The target is the Gsr3967 protein from Cyanophyceae.

Target sequence: MHPEFPHTRIAGITGELVWTPEALVKLRKIPYFVRSQARLRIEELARASEVDLITVELVQKARLEFGQ

Starting minibinder sequence: SLYLRIKYRIFKKEFLRLKALTERAKEQAERGEPDEEEATRVRTQVNNLGLSISWFILDHPEEAVPGARALLATMSEMDADLERILREARAARQ

A model of the two together, with the target as the first chain:
Amino acid sequence: MHPEFPHTRIAGITGELVWTPEALVKLRKIPYFVRSQARLRIEELARASEVDLITVELVQKARLEFGQ
Amino acid sequence: SLYLRIKYRIFKKEFLRLKALTERAKEQAERGEPDEEEATRVRTQVNNLGLSISWFILDHPEEAVPGARALLATMSEMDADLERILREARAARQ
Repeated sequence: MHPEFPHTRIAGITGELVWTPEALVKLRKIPYFVRSQARLRIEELARASEVDLITVELVQKARLEFGQ
Repeated sequence: SLYLRIKYRIFKKEFLRLKALTERAKEQAERGEPDEEEATRVRTQVNNLGLSISWFILDHPEEAVPGARALLATMSEMDADLERILREARAARQ
């Protein structure tokens, strides 16, 4: 199985944003039925923050902003 | 902790409401009377709650929130049922 990095290119993900393997591990802990929505929220935050690399820190920032 | 127990109770209350609405939507579809607008509304709420619970438990060990994953598992089933209801209702209009 490939490292998670090659799997970041699924439908709905822009080619401008790259996910670190560690950030992908966190994303996969989110249940599948809402994982696409979580990904989109995190990518929205990435664009709003003007970054093109999605790190564990950005995922944690999304958790704090969108979760509770 | 008290915080985690309070959050779980809030999530559980909303989950039970959505489960009841999902069962109602399934009964309507089984009678050949699907309500697409209501099923869409319920599915959106199921997804929103599922995402909220997912954000909440992302950095907590499972032992700290032992019932939350069971809620998510059931909500995954509810999402699939609602998606099927909507897909079949839309196909019937073709």

All structures and binding outcomes here are computed predictions, with no affinity measurements behind them.

## Variant 1

What happens when the starting binder, the initial reference, takes L to R at position 58 and D to Q at position 79?

Predicted binding is far weaker. In the reference, L58 rests against target K29 and I30, and D79 against target F33. The variant cannot be placed reliably, and the two effects cannot be separated.

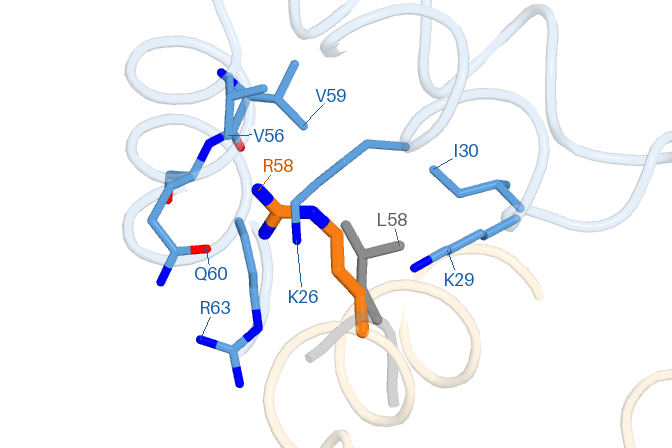
L to R at position 58 is overlaid on the earlier pose, with the old side chain gray, the new one orange and target residues, including K29 and I30, blue. These views use one predicted model apiece and draw its polar contacts as dashes; only those that persist from model to model count as bonds in the text.

## Variant 2

Does R to A at position 69, in helix 3, matter?

It ranks lower. Neither side chain holds a steady target contact, so the effect may be indirect. The hydrogen bond to target Q37 shifts from binder N47 to N48, and binder L51 loses target V34.

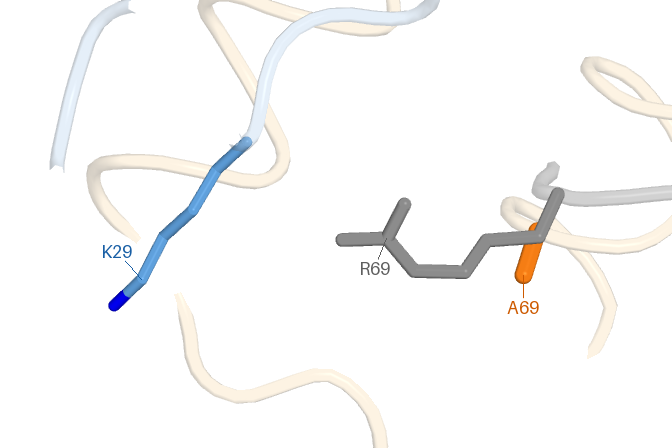
R to A at position 69 is shown with target K29.

## Variant 3

How do F to Y at position 56 and S to A at position 76 fare together?

They are predicted to impair binding. Position 56 loses a faint contact with target R63, while A76 still meets target F33. Binder L51 and W55 lose target V34 and F66 respectively, which suggests looser hydrophobic packing.

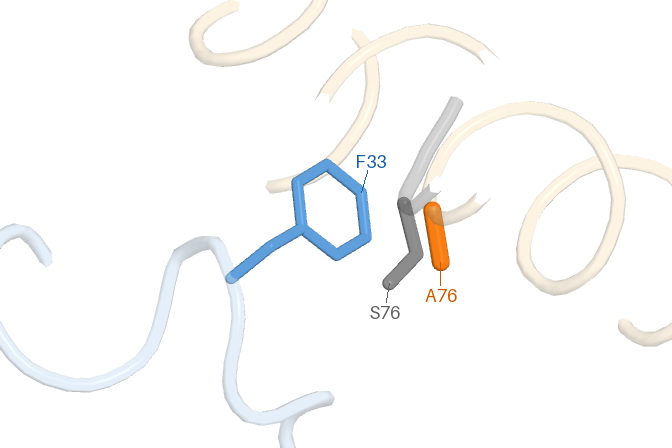
S to A at position 76 is shown with target F33.

## Variant 4

What follows from G to F at position 50, in helix 2?

The predicted effect is strongly negative. Glycine only grazes target F33 and V34, and the variant has no dependable bound arrangement. There may be too little room here for a ring.

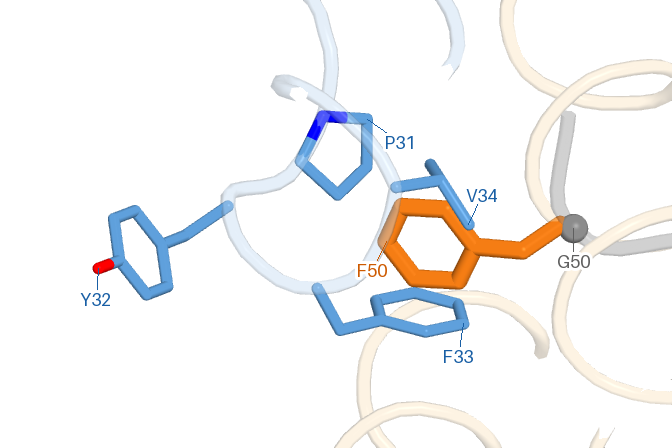
G to F at position 50 is overlaid on the earlier pose, near target F33 and V34.

## Variant 5

What about W to F at position 55 with F to H at position 56, both in helix 2?

Predicted binding is far stronger, and this becomes the reference. The smaller F55 keeps target A38, I42, R63 and F66, gives up I30 and G67, and adds A62. Binder H56 hydrogen-bonds to the backbone of target G67, which a phenylalanine side chain cannot do, and binder L51 gains target R41. Better ring fit and the new bond may both contribute.

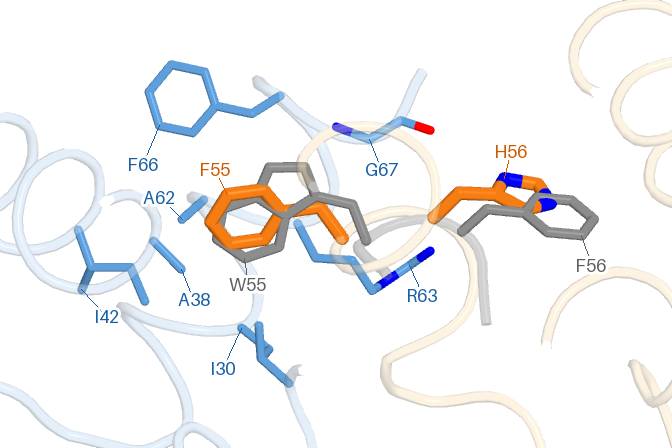
W to F at position 55 and F to H at position 56 appear with target A38, I42, A62, F66 and G67.

## Variant 6

How does L to F at position 51, in helix 2, compare?

It ranks far lower. The ring keeps target Q37, A38 and R41 but trades V34 for F66. An aliphatic side chain may fit better beside V34.

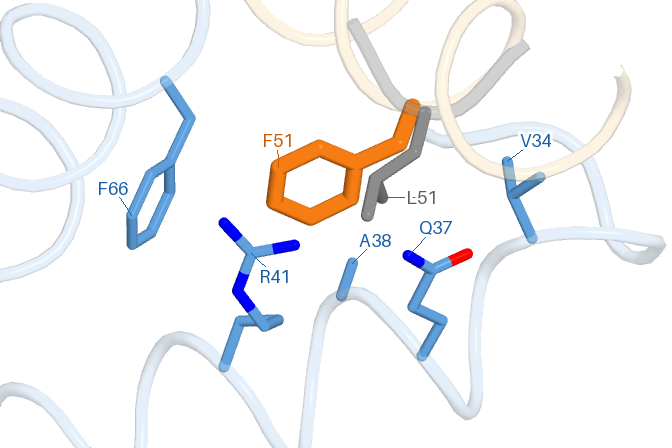
L to F at position 51 is shown with target V34, Q37, A38, R41 and F66.

## Variant 7

What do L to D at position 58 and S to F at position 76 do?

By the model, binding becomes much less likely, with no trustworthy placement. Binder L58 lies against target K29 and R63 in the reference, and binder S76 against target F33. Lost nonpolar contact, crowding at F33 or both could be responsible.

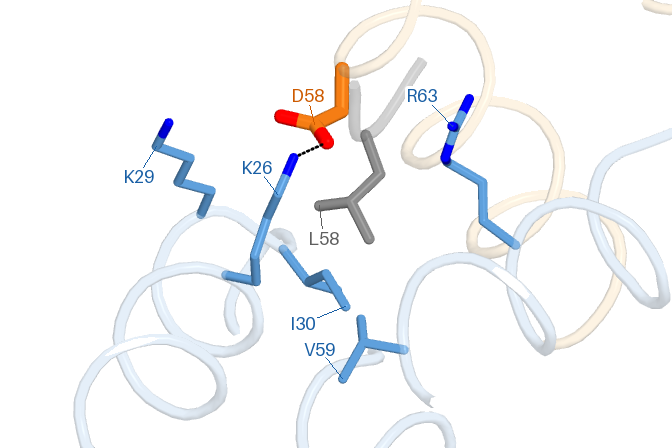
L to D at position 58 is shown with target K29 and R63.

## Variant 8

Does Y to R at position 3, in helix 1, shift the ranking?

It stays about level, and the reference is kept. Both side chains merely brush target Q68, consistent with a tolerant edge position.

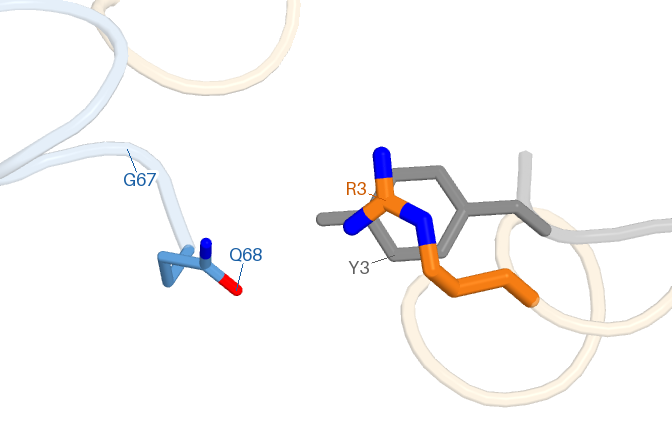
Y to R at position 3 is shown with target G67 and Q68.

## Variant 9

What is the effect of V to I at position 46, in helix 2?

The predicted effect is roughly neutral, so V46 stays. Isoleucine adds one carbon to a similar branched shape, and contact with target F33 remains marginal.

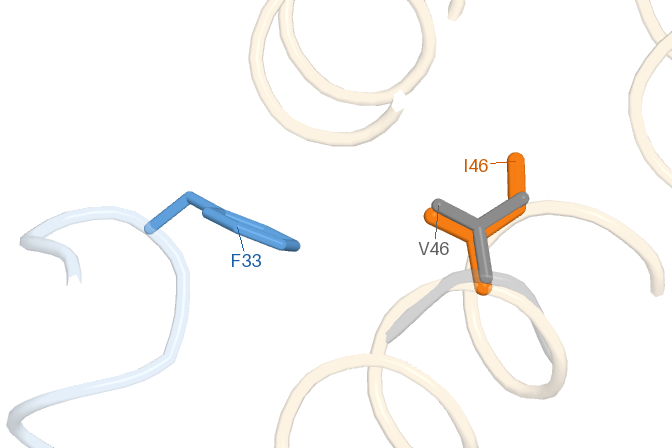
V to I at position 46 is shown with target F33.

## Variant 10

How does the binder respond to F to L at position 55 and D to T at position 59?

Predicted binding is much weaker. L55 retains target R63 and F66 but loses A38, I42 and A62. In the loop after helix 2, T59 replaces salt bridges to target K26 and R63 with a hydrogen bond to R63 and contacts with V59 and Q60. Added contacts from binder H56, L58 and H60 apparently cannot offset the combined losses.

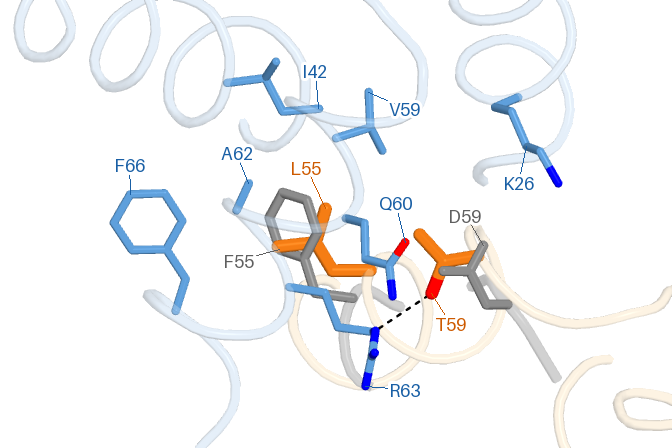
F to L at position 55 and D to T at position 59 appear with target K26, I42, R63 and F66.

## Variant 11

Where does K to D at position 7 with R to D at position 69 rank?

It ranks far lower. Binder K7, in helix 1, loses its hydrogen bond to the backbone of target Q68, and position 69 loses a glancing contact with target K29. Neither aspartate engages steadily, and the two charge reversals may also disturb the binder itself.

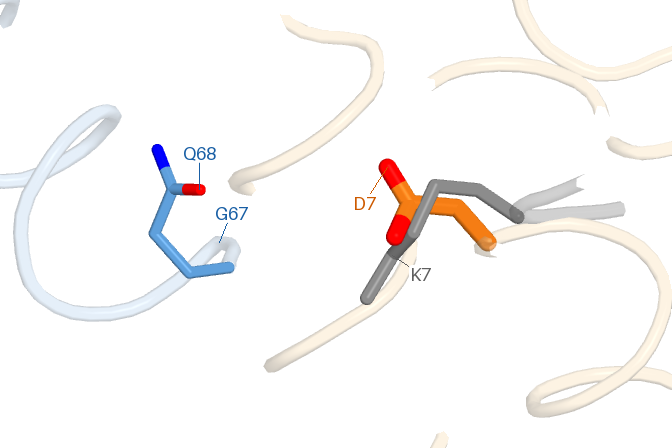
K to D at position 7 is shown with target G67 and Q68.

## Variant 12

What does K to Y at position 7 do on its own?

It is predicted to impair binding severely. Tyrosine only skims target Q68, without the backbone hydrogen bond, and binder F55 loses target A62. Lysine's flexible donor seems better suited to the target's chain end.

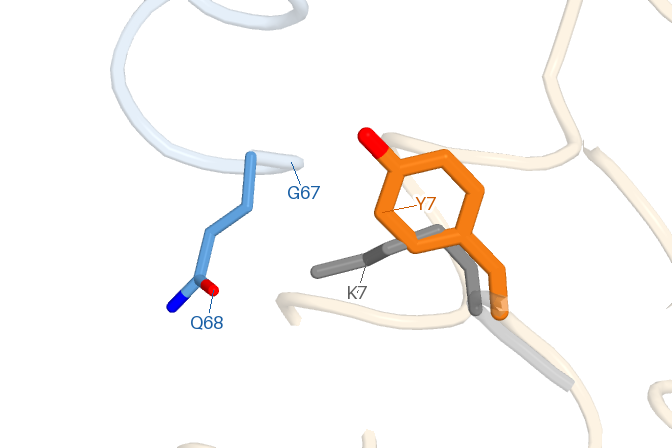
K to Y at position 7 is shown with target G67 and Q68.

## Variant 13

What comes of S to T at position 52, in helix 2?

It is predicted to improve binding and becomes the reference. Serine hardly reaches target F66 and G67, whereas threonine settles against G67. Its extra methyl group plausibly fills a small gap.

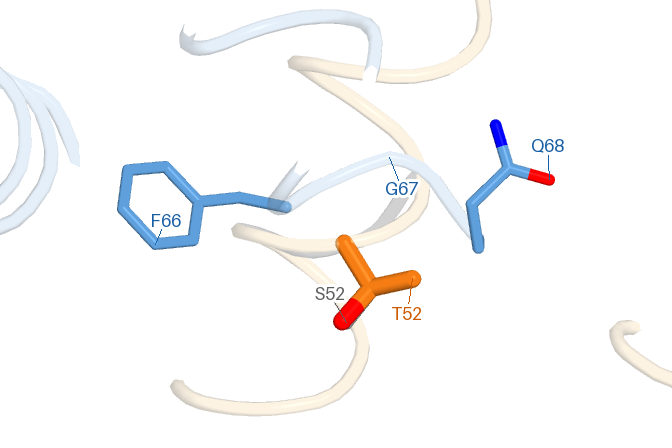
S to T at position 52 is shown with target F66, G67 and Q68.

## Variant 14

How does V to W at position 46 fare?

The predicted effect is strongly negative. Both residues have only slight contact with target F33, so the contacts do not explain why tryptophan is costly where isoleucine is tolerated.

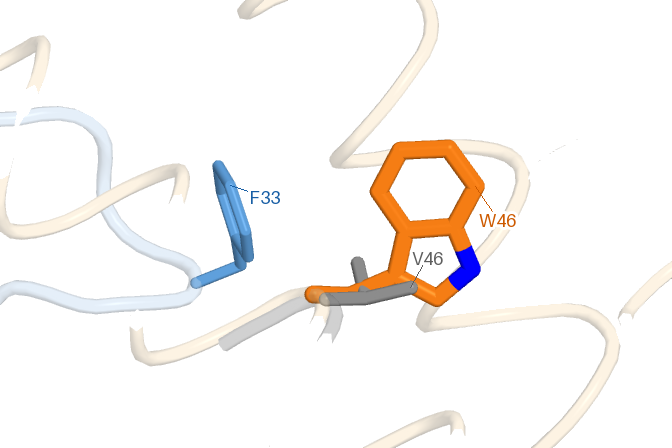
V to W at position 46 is shown with target F33.

## Variant 15

What happens with L to F at position 58, at the end of helix 2?

Predicted binding is far weaker. The ring reaches target K26 and V59 as well as R63, and binder F55 gains a backbone hydrogen bond to R63. However, F55 loses target I30, and binder D59 loses its salt bridge to target R63. The added bulk seems to come at its neighbors' expense.

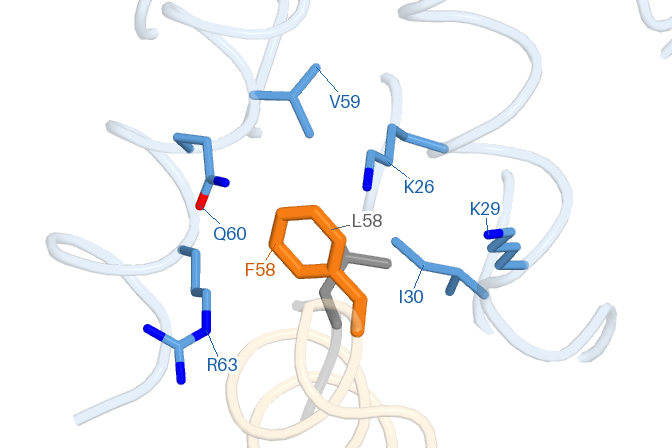
L to F at position 58 is shown with target K26, V59 and R63.

## Variant 16

What results from N to F at position 47 plus L to W at position 51?

The model makes this variant much less likely to bind. F47 cannot keep the hydrogen bond to target Q37. W51 leaves target Q37 and R41 for I42, A62, R63 and F66, perhaps competing with binder F55, which loses target A38. Binder Y3 and T52 also lose their hold on the target's tail.

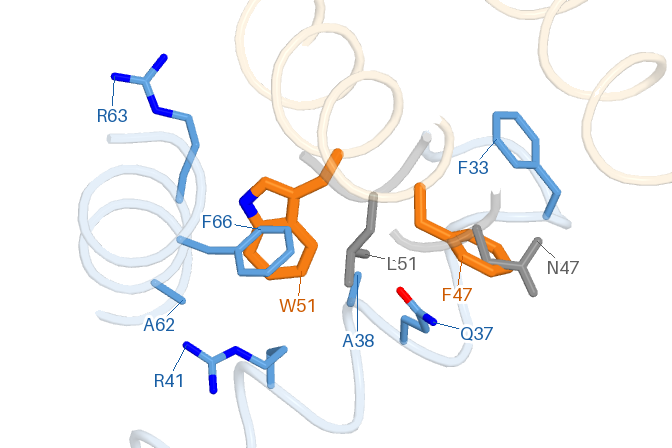
N to F at position 47 and L to W at position 51 appear with target Q37, A38, R41 and F66.

## Variant 17

How does D to P at position 59 compare?

It ranks far lower. A backbone hydrogen bond to target K26 replaces the salt bridges to K26 and R63, and binder Y3, N47 and T52 lose contacts too. As with threonine, the missing charge is a plausible cause, and proline may also reshape the loop.

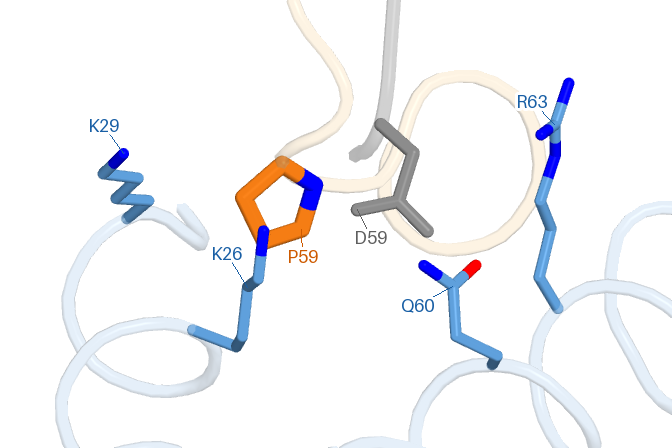
D to P at position 59 is shown with target K26 and R63.

## Variant 18

What do F to D at position 55 and S to N at position 76 bring?

Predicted binding is far weaker, and no reliable complex emerges. Aspartate would put a charge among target I30, A38, I42 and F66, which is probably costly, though binder N76 near target F33 may contribute.

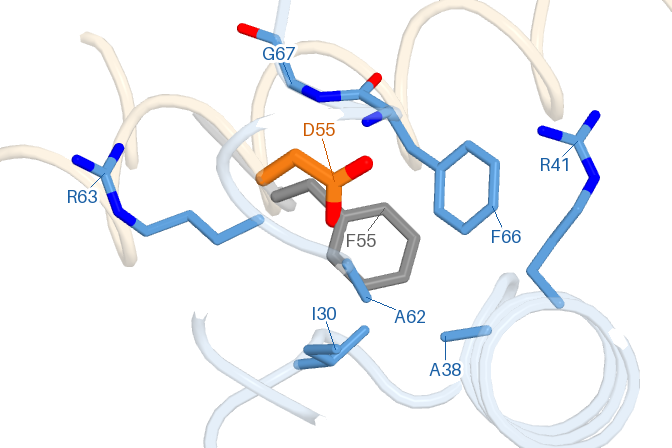
F to D at position 55 is overlaid on the earlier pose, near target I30, A38 and F66.

## Variant 19

What is the outcome of L to V at position 51?

Predicted binding is essentially unchanged, and L51 stays. Valine keeps target V34 but loses Q37, A38 and R41, while binder L58 gains target K26. Given the aromatic variants, modest size may matter more here than reach.

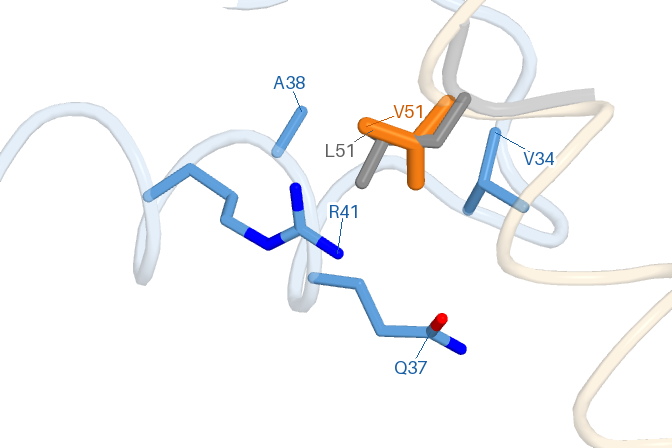
L to V at position 51 is shown with target V34, Q37, A38 and R41.

## The resulting design

Variant 13 is the best overall and ranks far above the start. It carries S to T at position 52, W to F at position 55 and F to H at position 56, and its interface is modelled with confidence.

Final sequence: SLYLRIKYRIFKKEFLRLKALTERAKEQAERGEPDEEEATRVRTQVNNLGLTISFHILDHPEEAVPGARALLATMSEMDADLERILREARAARQ

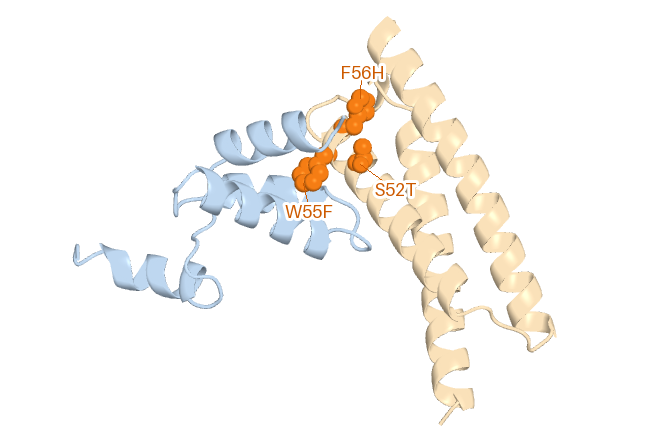
The final complex shows the target in pale blue, the binder in pale orange and the substituted side chains as orange spheres.

## What this target wants

The predictions favor an interface built on binder helix 2, with phenylalanine at 55 in the hydrophobic patch around target I30, A38, I42, A62 and F66. Beside it, they favor leucine or valine at 51, leucine at 58, and threonine at 52 and a hydrogen-bonding histidine at 56 against target G67. An acidic residue at 59 pairs with target K26 and R63, and binder N47 hydrogen-bonds to target Q37. In helix 3, binder L72, M75, S76 and D79 surround target F33.

The predictions also favor keeping lysine at binder position 7. They argue against aromatic bulk at 46, 50, 51 and 58 and proline at 59 and, from paired substitutions only, against charge at 58 or losing the ring at 55.